The target was a protein kinase domain-containing protein from Rhizopogon: MILEFTTPSYLTTSIRGNIRWAAPELFEVPEDDDENEAAPLLSIECDIYSFGSITLQVLTCKVPYYNVKKDHVVLEQVIRGKKPEPPKELQIALVHWEFIERCWLSRSHRPTVGEVVVFVAREL

The starting antibody Fv, numbered sequentially along each chain, was: VH: EVQLVQSGAEVKKPGSSVKVSCKASGGTLSGYYVSWVRQAPGQGLEWMGGINLSSGITNYAQKFQGRVTITADESTSTAYMELSSLRSEDTAVYYCARRNIGSENGDDSSWGQGTLVTVSS VL: NFMLTQPHSVSESPGKTVTISCTRSSGDINIGFVYWYQQRPGSAPTTVIYRYDERKSGVPDRFSGSIDSSSNSASLTISGLKTEDEADYYCQSLDYDTYELVFGGGTKLTVL

This is the structural model for those sequences.
């Protein structure tokens, strides 16, 4: 079953973009259905994750998970924690790649907004 | 597992140059970052520089800027490090190491066996 | 610019647990991944841990990596120590300001 981001009437979260750029925690279902958990899932850390995927796309000219045709397979990979792969011929500096990988760490270990600003100003 | 096979030991005079090679066997260097790291007798590891083999983009440690040149031949999966104006303090074991850029599930990192370069009059 | 400081040596008995620290002098330990390398006497280094805490294939699961923001350090922990674990251990991180790979000074582990 493909997650339908274009049909907001049955989504429980506000998804910023396509699943190919979205942080995996956006697809977690709380064990407790209390509403108090919805706000933490829509966080700046989710935007930092998406920044990493956008940066990969800019540097490679390919969408995240470009090697995976079907979106429901991409969603499965995202939920399982599998990250996008660049083409083997990637011309990306080690500094850029490590920063992208840091954006994809667990929520609490991702770069801060300040670190993203410094990265953009220095490297992009 | 890929083996990085380095060229043999060298004895050099001060003021000369040395070029060490590092060839992947059982795999490739394409799409990898290759570092050159040296270790003087009884000392720790010291990074000299590296190269992305697909792009040819290099980075050099400031200490070696102007004396080291790192190159690669992607068709033979071989990286090279040339150190010029050799001095006695350049006596060390020189290692190459590859590190994957983009591997999702594993590390393909590996180190060469080392190349002893002795600089003596 | 930053330095990675490791204890000069550590020792522990077979079967026990040892932790080798790697303290970053400036900037947050989280700014760049930390790698760990093992070098047995007379041998080339080998990778043990990459990206903070991911074990290289073939490395026993008694080796683990971690980071701690409060002490601004990374740690390599070896449980169930064996005599074959005697080696020098190096941490390494990328300096985003200089684009240099920075190694710690190394820690000699002795298993007594």
């Amino acid at each position: 079953m493909i997650l339908e981001f274009t049909t907001p009437s049955y989504l429980t979260t506000s998804i910023r973009g396509n699943i190919r750029w979205a942080a995996p925690e956006l697809f977690e279902v709380p064990e407790d259905d209390d509403e108090n958990e919805a706000a933490p899932l829509l966080s700046i850390e989710c935007d930092i994750y998406s920044f990493g995927s956008i940066t990969l796309q800019v540097l490679t000219c390919k969408v995240p998970y470009y090697n995976v045709k079907k979106d429901h397979v991409v969603l499965e990979q995202v939920i399982r924690g599998k990250k996008p792969e660049p083409p083997k011929e990637l011309q990306i500096a080690l500094v850029h790649w490590e920063f992208i990988e840091r954006c994809w760490l667990s929520r609490s270990h991702r770069p801060t907004v300040g670190e993203v600003v410094v990265f953009v100003a220095r490297e992009l | 597992e890929v083996q990085l096979v380095q060229s043999g030991a060298e004895v050099k005079k001060p003021g000369s140059s040395v070029k060490v090679s590092c060839k992947a066997s059982g795999g490739t260097l394409s799409g990898y970052y290759v570092s050159w790291v040296r270790q003087a007798p009884g000392q720790g590891l010291e990074w000299m520089g590296g190269i992305n083999l697909s792009s040819g983009i290099t980075n050099y440690a400031q200490k070696f800027q102007g004396r080291v040149t790192i190159t690669a031949d992607e068709s033979t999966s071989t990286a090279y490090m040339e150190l010029s104006s050799l001095r006695s303090e350049d006596t060390a074991v020189y290692y190459c190491a590859r590190r994957n850029i983009g591997s999702e599930n594993g590390d393909d990192s590996s180190w060469g066996q080392g190349t002893l370069v002795t600089v003596s009059s | 610019n930053f330095m990675l400081t490791q204890p000069h040596s550590v020792s522990e008995s077979p079967g026990k647990t040892v932790t080798i620290s790697c303290t970053r002098s400036s900037g947050d330990i989280n700014i760049g991944f930390v790698y760990w390398y093992q070098q047995r006497p007379g041998s080339a280094p080998t990778t043990v841990i990459y990206r903070y805490d991911e074990r290289k294939s073939g490395v026993p699961d008694r080796f683990s990596g971690s980071i701690d923001s409060s002490s601004n350090s990374a740690s390599l922990t070896i449980s169930g120590l064996k005599t074959e674990d005697e080696a020098d251990y190096y941490c390494q991180s990328l300096d985003y300001d200089t684009y240099e790979l920075v190694f710690g000074g190394g820690t000699k582990l002795t298993v007594l």

Every structure and change in binding described here was computed, and none was measured.

The first round paired two light-chain replacements, G32W and Y99F, and predicted affinity fell. Light Gly32 had only grazed target Arg102, while light Tyr99 had rested against target Val95 and Glu123, hydrogen-bonding to the latter. The variant could not be placed reliably. Phenylalanine lacks the bonding hydroxyl and tryptophan needs far more room than glycine, so either might have been responsible.

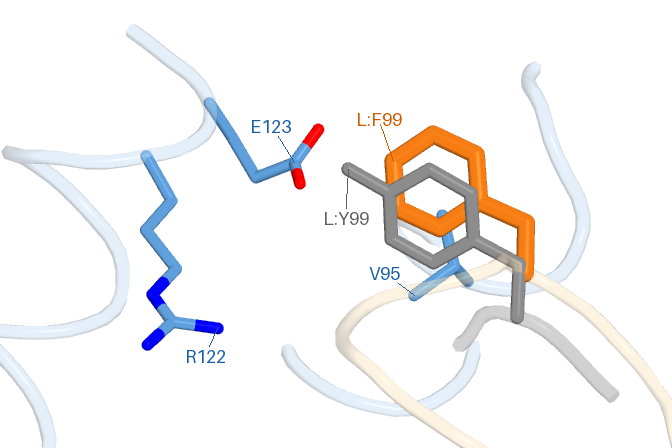
Light Y99F is shown with target Val95, Arg122 and Glu123, with the old side chain gray, the new one orange and the target's residues blue. Only one of the repeated predictions is pictured each time, with dashes for its possible hydrogen bonds; some don't hold up in repeat predictions, and the text doesn't count them.

Light F33N, also made on the starting design, gave a poorer predicted binder. The phenylalanine had lain against target Glu98, Glu101, Arg102 and Leu105. No dependable structure emerged, but charged side chains have carbon stems that a ring can cover, and a small, polar asparagine probably could not do the same.

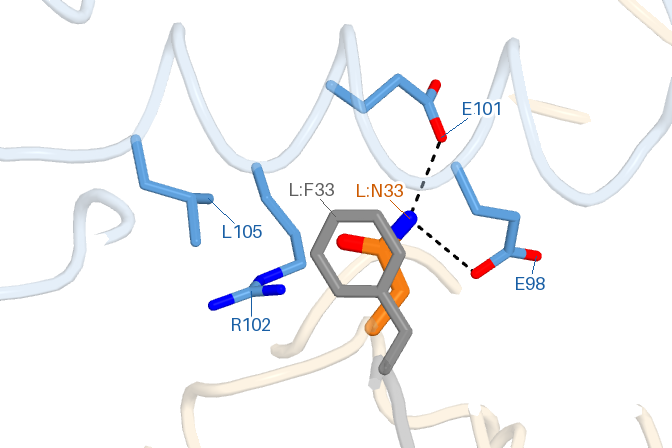
Light F33N is shown with target Glu98, Glu101, Arg102 and Leu105.

With light N30R, predicted affinity rose sharply, and this became the running best. Both the old and new residues hydrogen-bonded to target Arg102 through their own backbone. Nearby, light Phe33 gained a backbone hydrogen bond to target Glu98, and light Ile31 lost its bond to target Arg102. The loop may have settled differently, but no contact of the new side chain explained the gain.

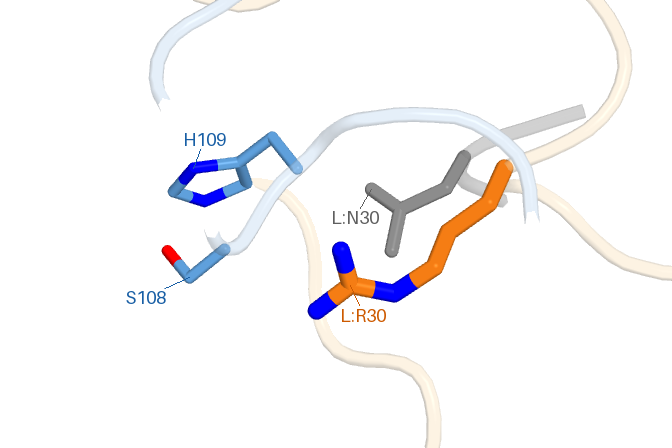
Light N30R appears with target Ser108 and His109.

The next round tried light Y52F, and predicted affinity fell steeply. The tyrosine had packed against target Leu105, which phenylalanine hardly reached. Light Phe33 lost its new hydrogen bond, light Ile31 recovered its old one, and light Tyr96 switched its bond from target Glu98 to the backbone of target Phe99. Removing one hydroxyl apparently shifted the fit across several loops.

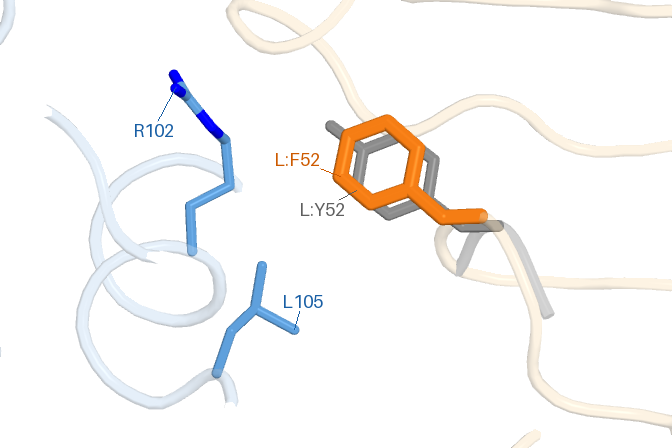
Light Y52F appears with target Arg102 and Leu105.

Light Y99K made a better predicted binder and was carried forward. In the third light-chain loop, lysine kept the contact with target Val95 and exchanged tyrosine's hydrogen bond to target Glu123 for a salt bridge. A carbon chain ending in a polar tip plausibly suited this pairing of a hydrophobic residue and an acid.

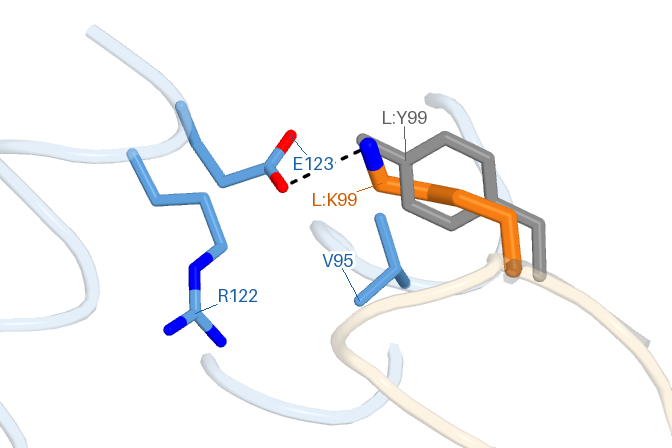
Light Y99K is drawn with target Val95, Arg122 and Glu123.

After light L94F, the design was a much poorer predicted binder. The leucine had nestled against Leu94, Val95 and Glu98 on a target helix. A larger, rigid ring may not have fitted there, although the modelled complex was too uncertain to show this.

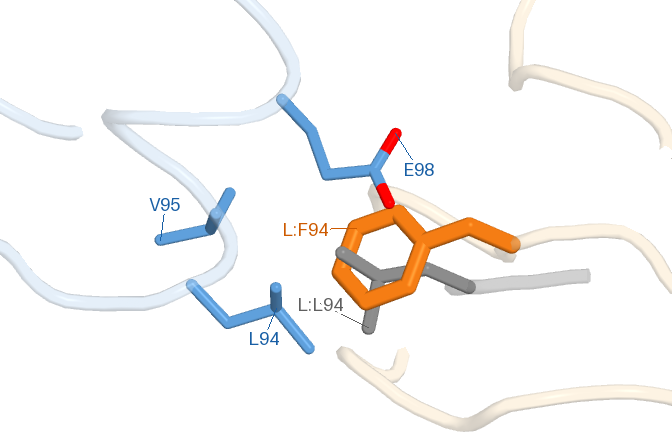
Light L94F is drawn with target Leu94, Val95 and Glu98.

Light Y96V left predicted affinity about level, so tyrosine stayed. Valine preserved the packing against target Val95 but gave up the contact and hydrogen bond with target Glu98, while light Arg51 gained packing against target Glu101. The lost bond was perhaps dispensable, or offset by that gain.

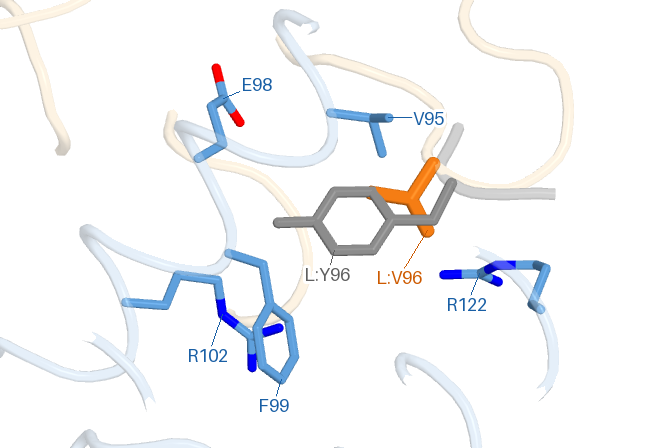
Light Y96V is shown with target Val95, Glu98, Phe99, Arg102 and Arg122.

Two heavy-chain replacements, S30E and L53P, came together, and predicted affinity rose. Both entered the running best. Heavy Ser30 had made no lasting contact, and glutamate there just brushed target Lys88 and Glu89. Heavy position 53 had no steady contact before or after, so this round could not assign the credit.

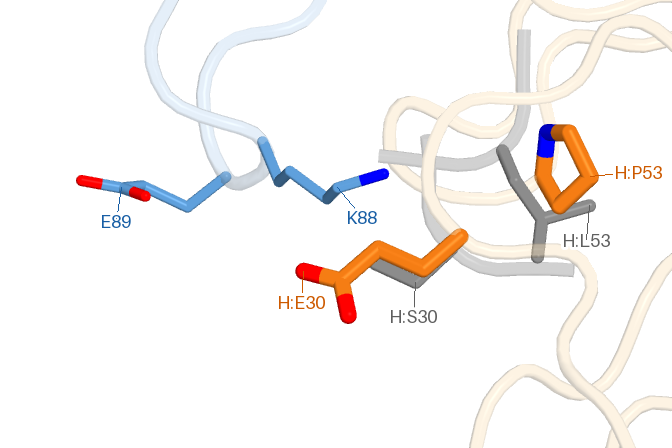
Heavy S30E and L53P are shown with target Lys88 and Glu89.

Heavy E30S then undid half of that pair, and predicted affinity hardly moved. The running best kept glutamate. Serine skimmed target Lys88 and Gln91, a contact as marginal as the one it replaced. That pointed to heavy Pro53 as the source of the earlier gain, possibly through stiffening of the second heavy-chain loop.

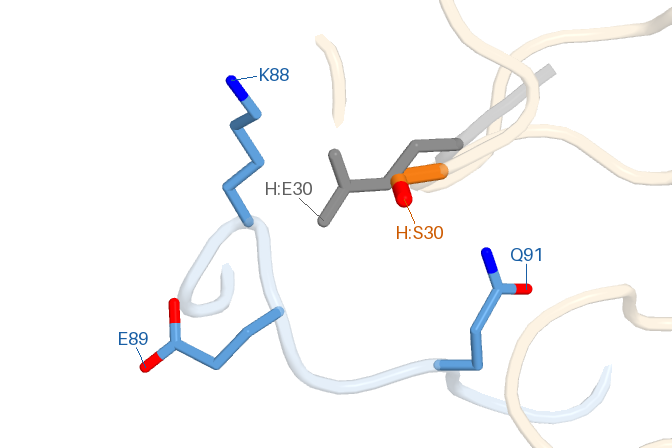
Heavy E30S appears with target Lys88, Glu89 and Gln91.

Light F33K produced a far poorer predicted binder. Lysine kept the backbone hydrogen bond to target Glu98 and formed a salt bridge with target Glu101, but lost the ring's packing against target Glu101 and Leu105. Heavy Arg99 also came away from target Leu94. A matched charge, it seemed, could not make up for broad coverage of this patch.

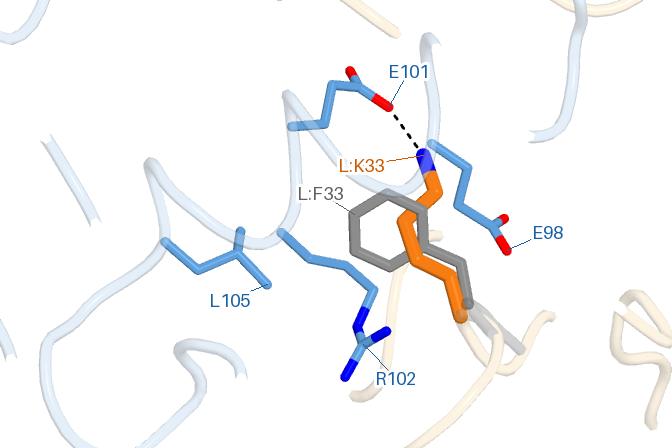
Light F33K appears with target Glu98, Glu101, Arg102 and Leu105.

The reversal light K99Y yielded an about equally good predicted binder, and lysine was retained. Tyrosine again packed against target Val95 and Glu123, with a hydrogen bond replacing the salt bridge, and heavy Arg99 lost its contact with target Leu94. Lysine's earlier advantage therefore looked dependent on the rest of the design, and the contacts did not say why.

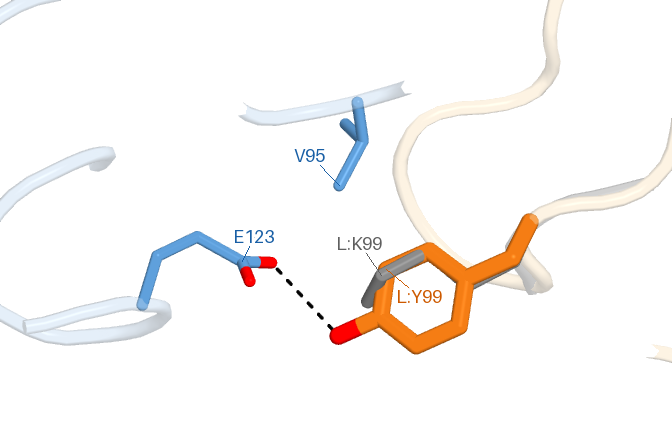
Light K99Y is drawn with target Val95 and Glu123.

When heavy G102L was combined with light Y96K, predicted affinity fell a long way. Heavy Gly102 had lightly touched target Glu85, Pro86 and Trp97, and light Tyr96 had engaged target Val95 and Glu98. No trustworthy arrangement was found for the variant. Leucine might have crowded its loop, or lysine might have sat badly near the target's arginines, but the effects could not be separated.

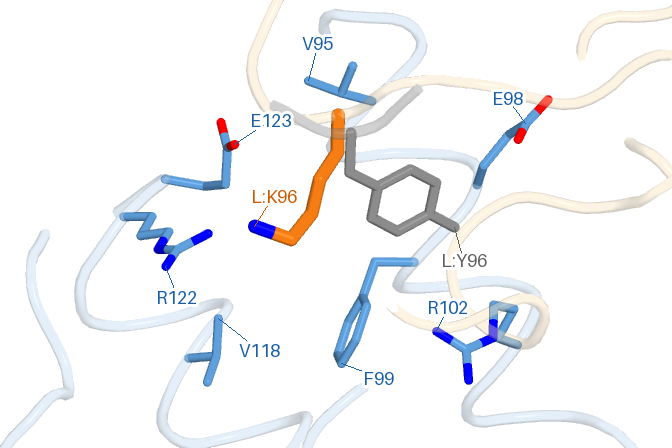
Light Y96K is drawn with target residues including Val95, Glu98, Arg102 and Arg122.

Heavy G106P brought a rise in predicted affinity and joined the running best. Neither residue held a steady contact with the target, but nearby heavy Ser103 gained a hydrogen bond to the backbone of target Pro84. Proline restricts a backbone that glycine leaves flexible, so it may have steadied the third heavy-chain loop in a useful shape.

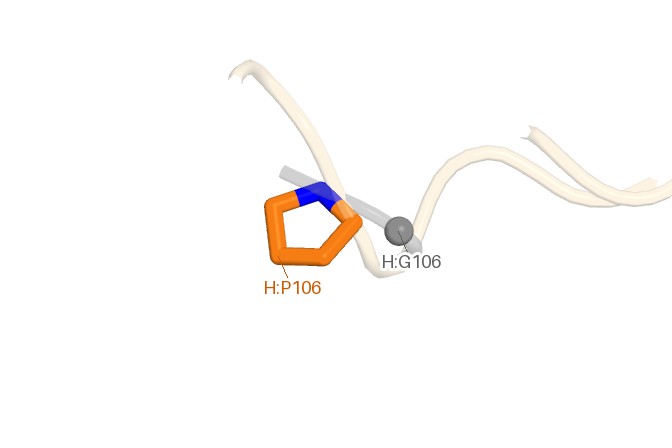
Heavy G106P is shown with no target residue close enough to draw.

With light R30P, the design became a poorer predicted binder. Proline packed against target Glu115, but the backbone hydrogen bond to target Arg102 disappeared, as did the contact between heavy Ile101 and target Leu94. Here proline constrained a backbone that was itself bonding to the target, which may explain the cost.

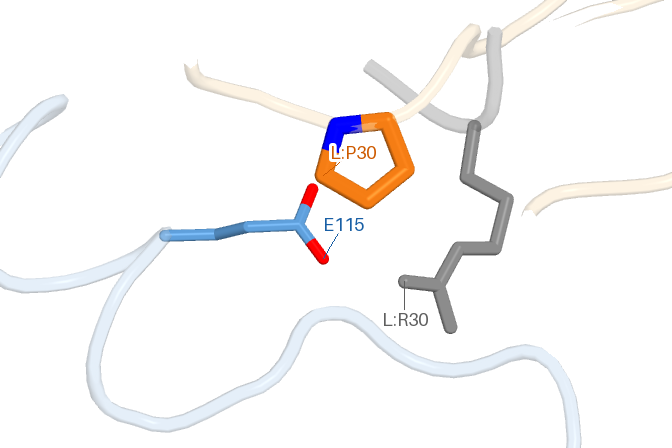
Light R30P is shown with target Glu115, the old binder laid onto the new pose.

The best design overall carried light N30R and Y99K with heavy S30E, L53P and G106P. It was a far better predicted binder than the start, with a confidently modelled interface, and its sequence was: VH: EVQLVQSGAEVKKPGSSVKVSCKASGGTLEGYYVSWVRQAPGQGLEWMGGINPSSGITNYAQKFQGRVTITADESTSTAYMELSSLRSEDTAVYYCARRNIGSENPDDSSWGQGTLVTVSS VL: NFMLTQPHSVSESPGKTVTISCTRSSGDIRIGFVYWYQQRPGSAPTTVIYRYDERKSGVPDRFSGSIDSSSNSASLTISGLKTEDEADYYCQSLDYDTKELVFGGGTKLTVL

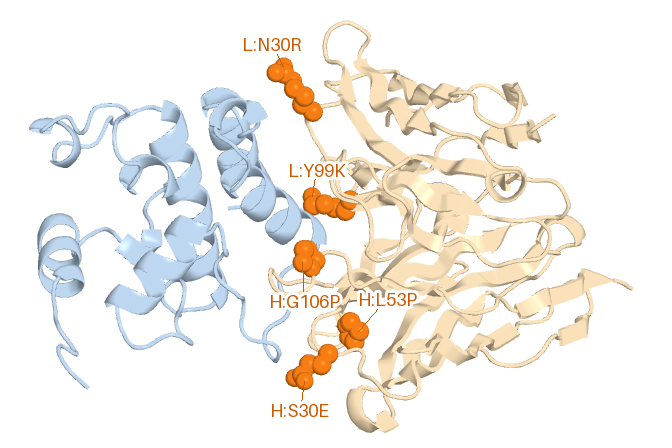
The whole final complex shows the target in pale blue and the binder in pale orange, with side chains that differ from the start as orange spheres.

So what did this target want? The predictions favored close packing on its helical surface: an aromatic ring at light 33 across target Glu98, Glu101, Arg102 and neighbouring Leu105, leucine at light 94, and tyrosine or valine at light 96 against target Val95. Heavy Tyr33 and Ile101, never varied, covered target Leu94.

Around that core, modelled salt bridges joined light Arg51, Asp97 and Lys99 to target Glu101, Arg122 and Glu123 respectively, and heavy Glu104 to target Lys82, though tyrosine could also serve at light 99. The predictions further preferred arginine at light 30 and tyrosine at light 52, for reasons their direct contacts left unclear, and proline away from the contact surface at heavy 106 and probably heavy 53. They argued against trading the light 33 ring for a polar or charged side chain, putting a ring at light 94, removing the light 52 hydroxyl, or placing proline at light 30, where the backbone itself met the target.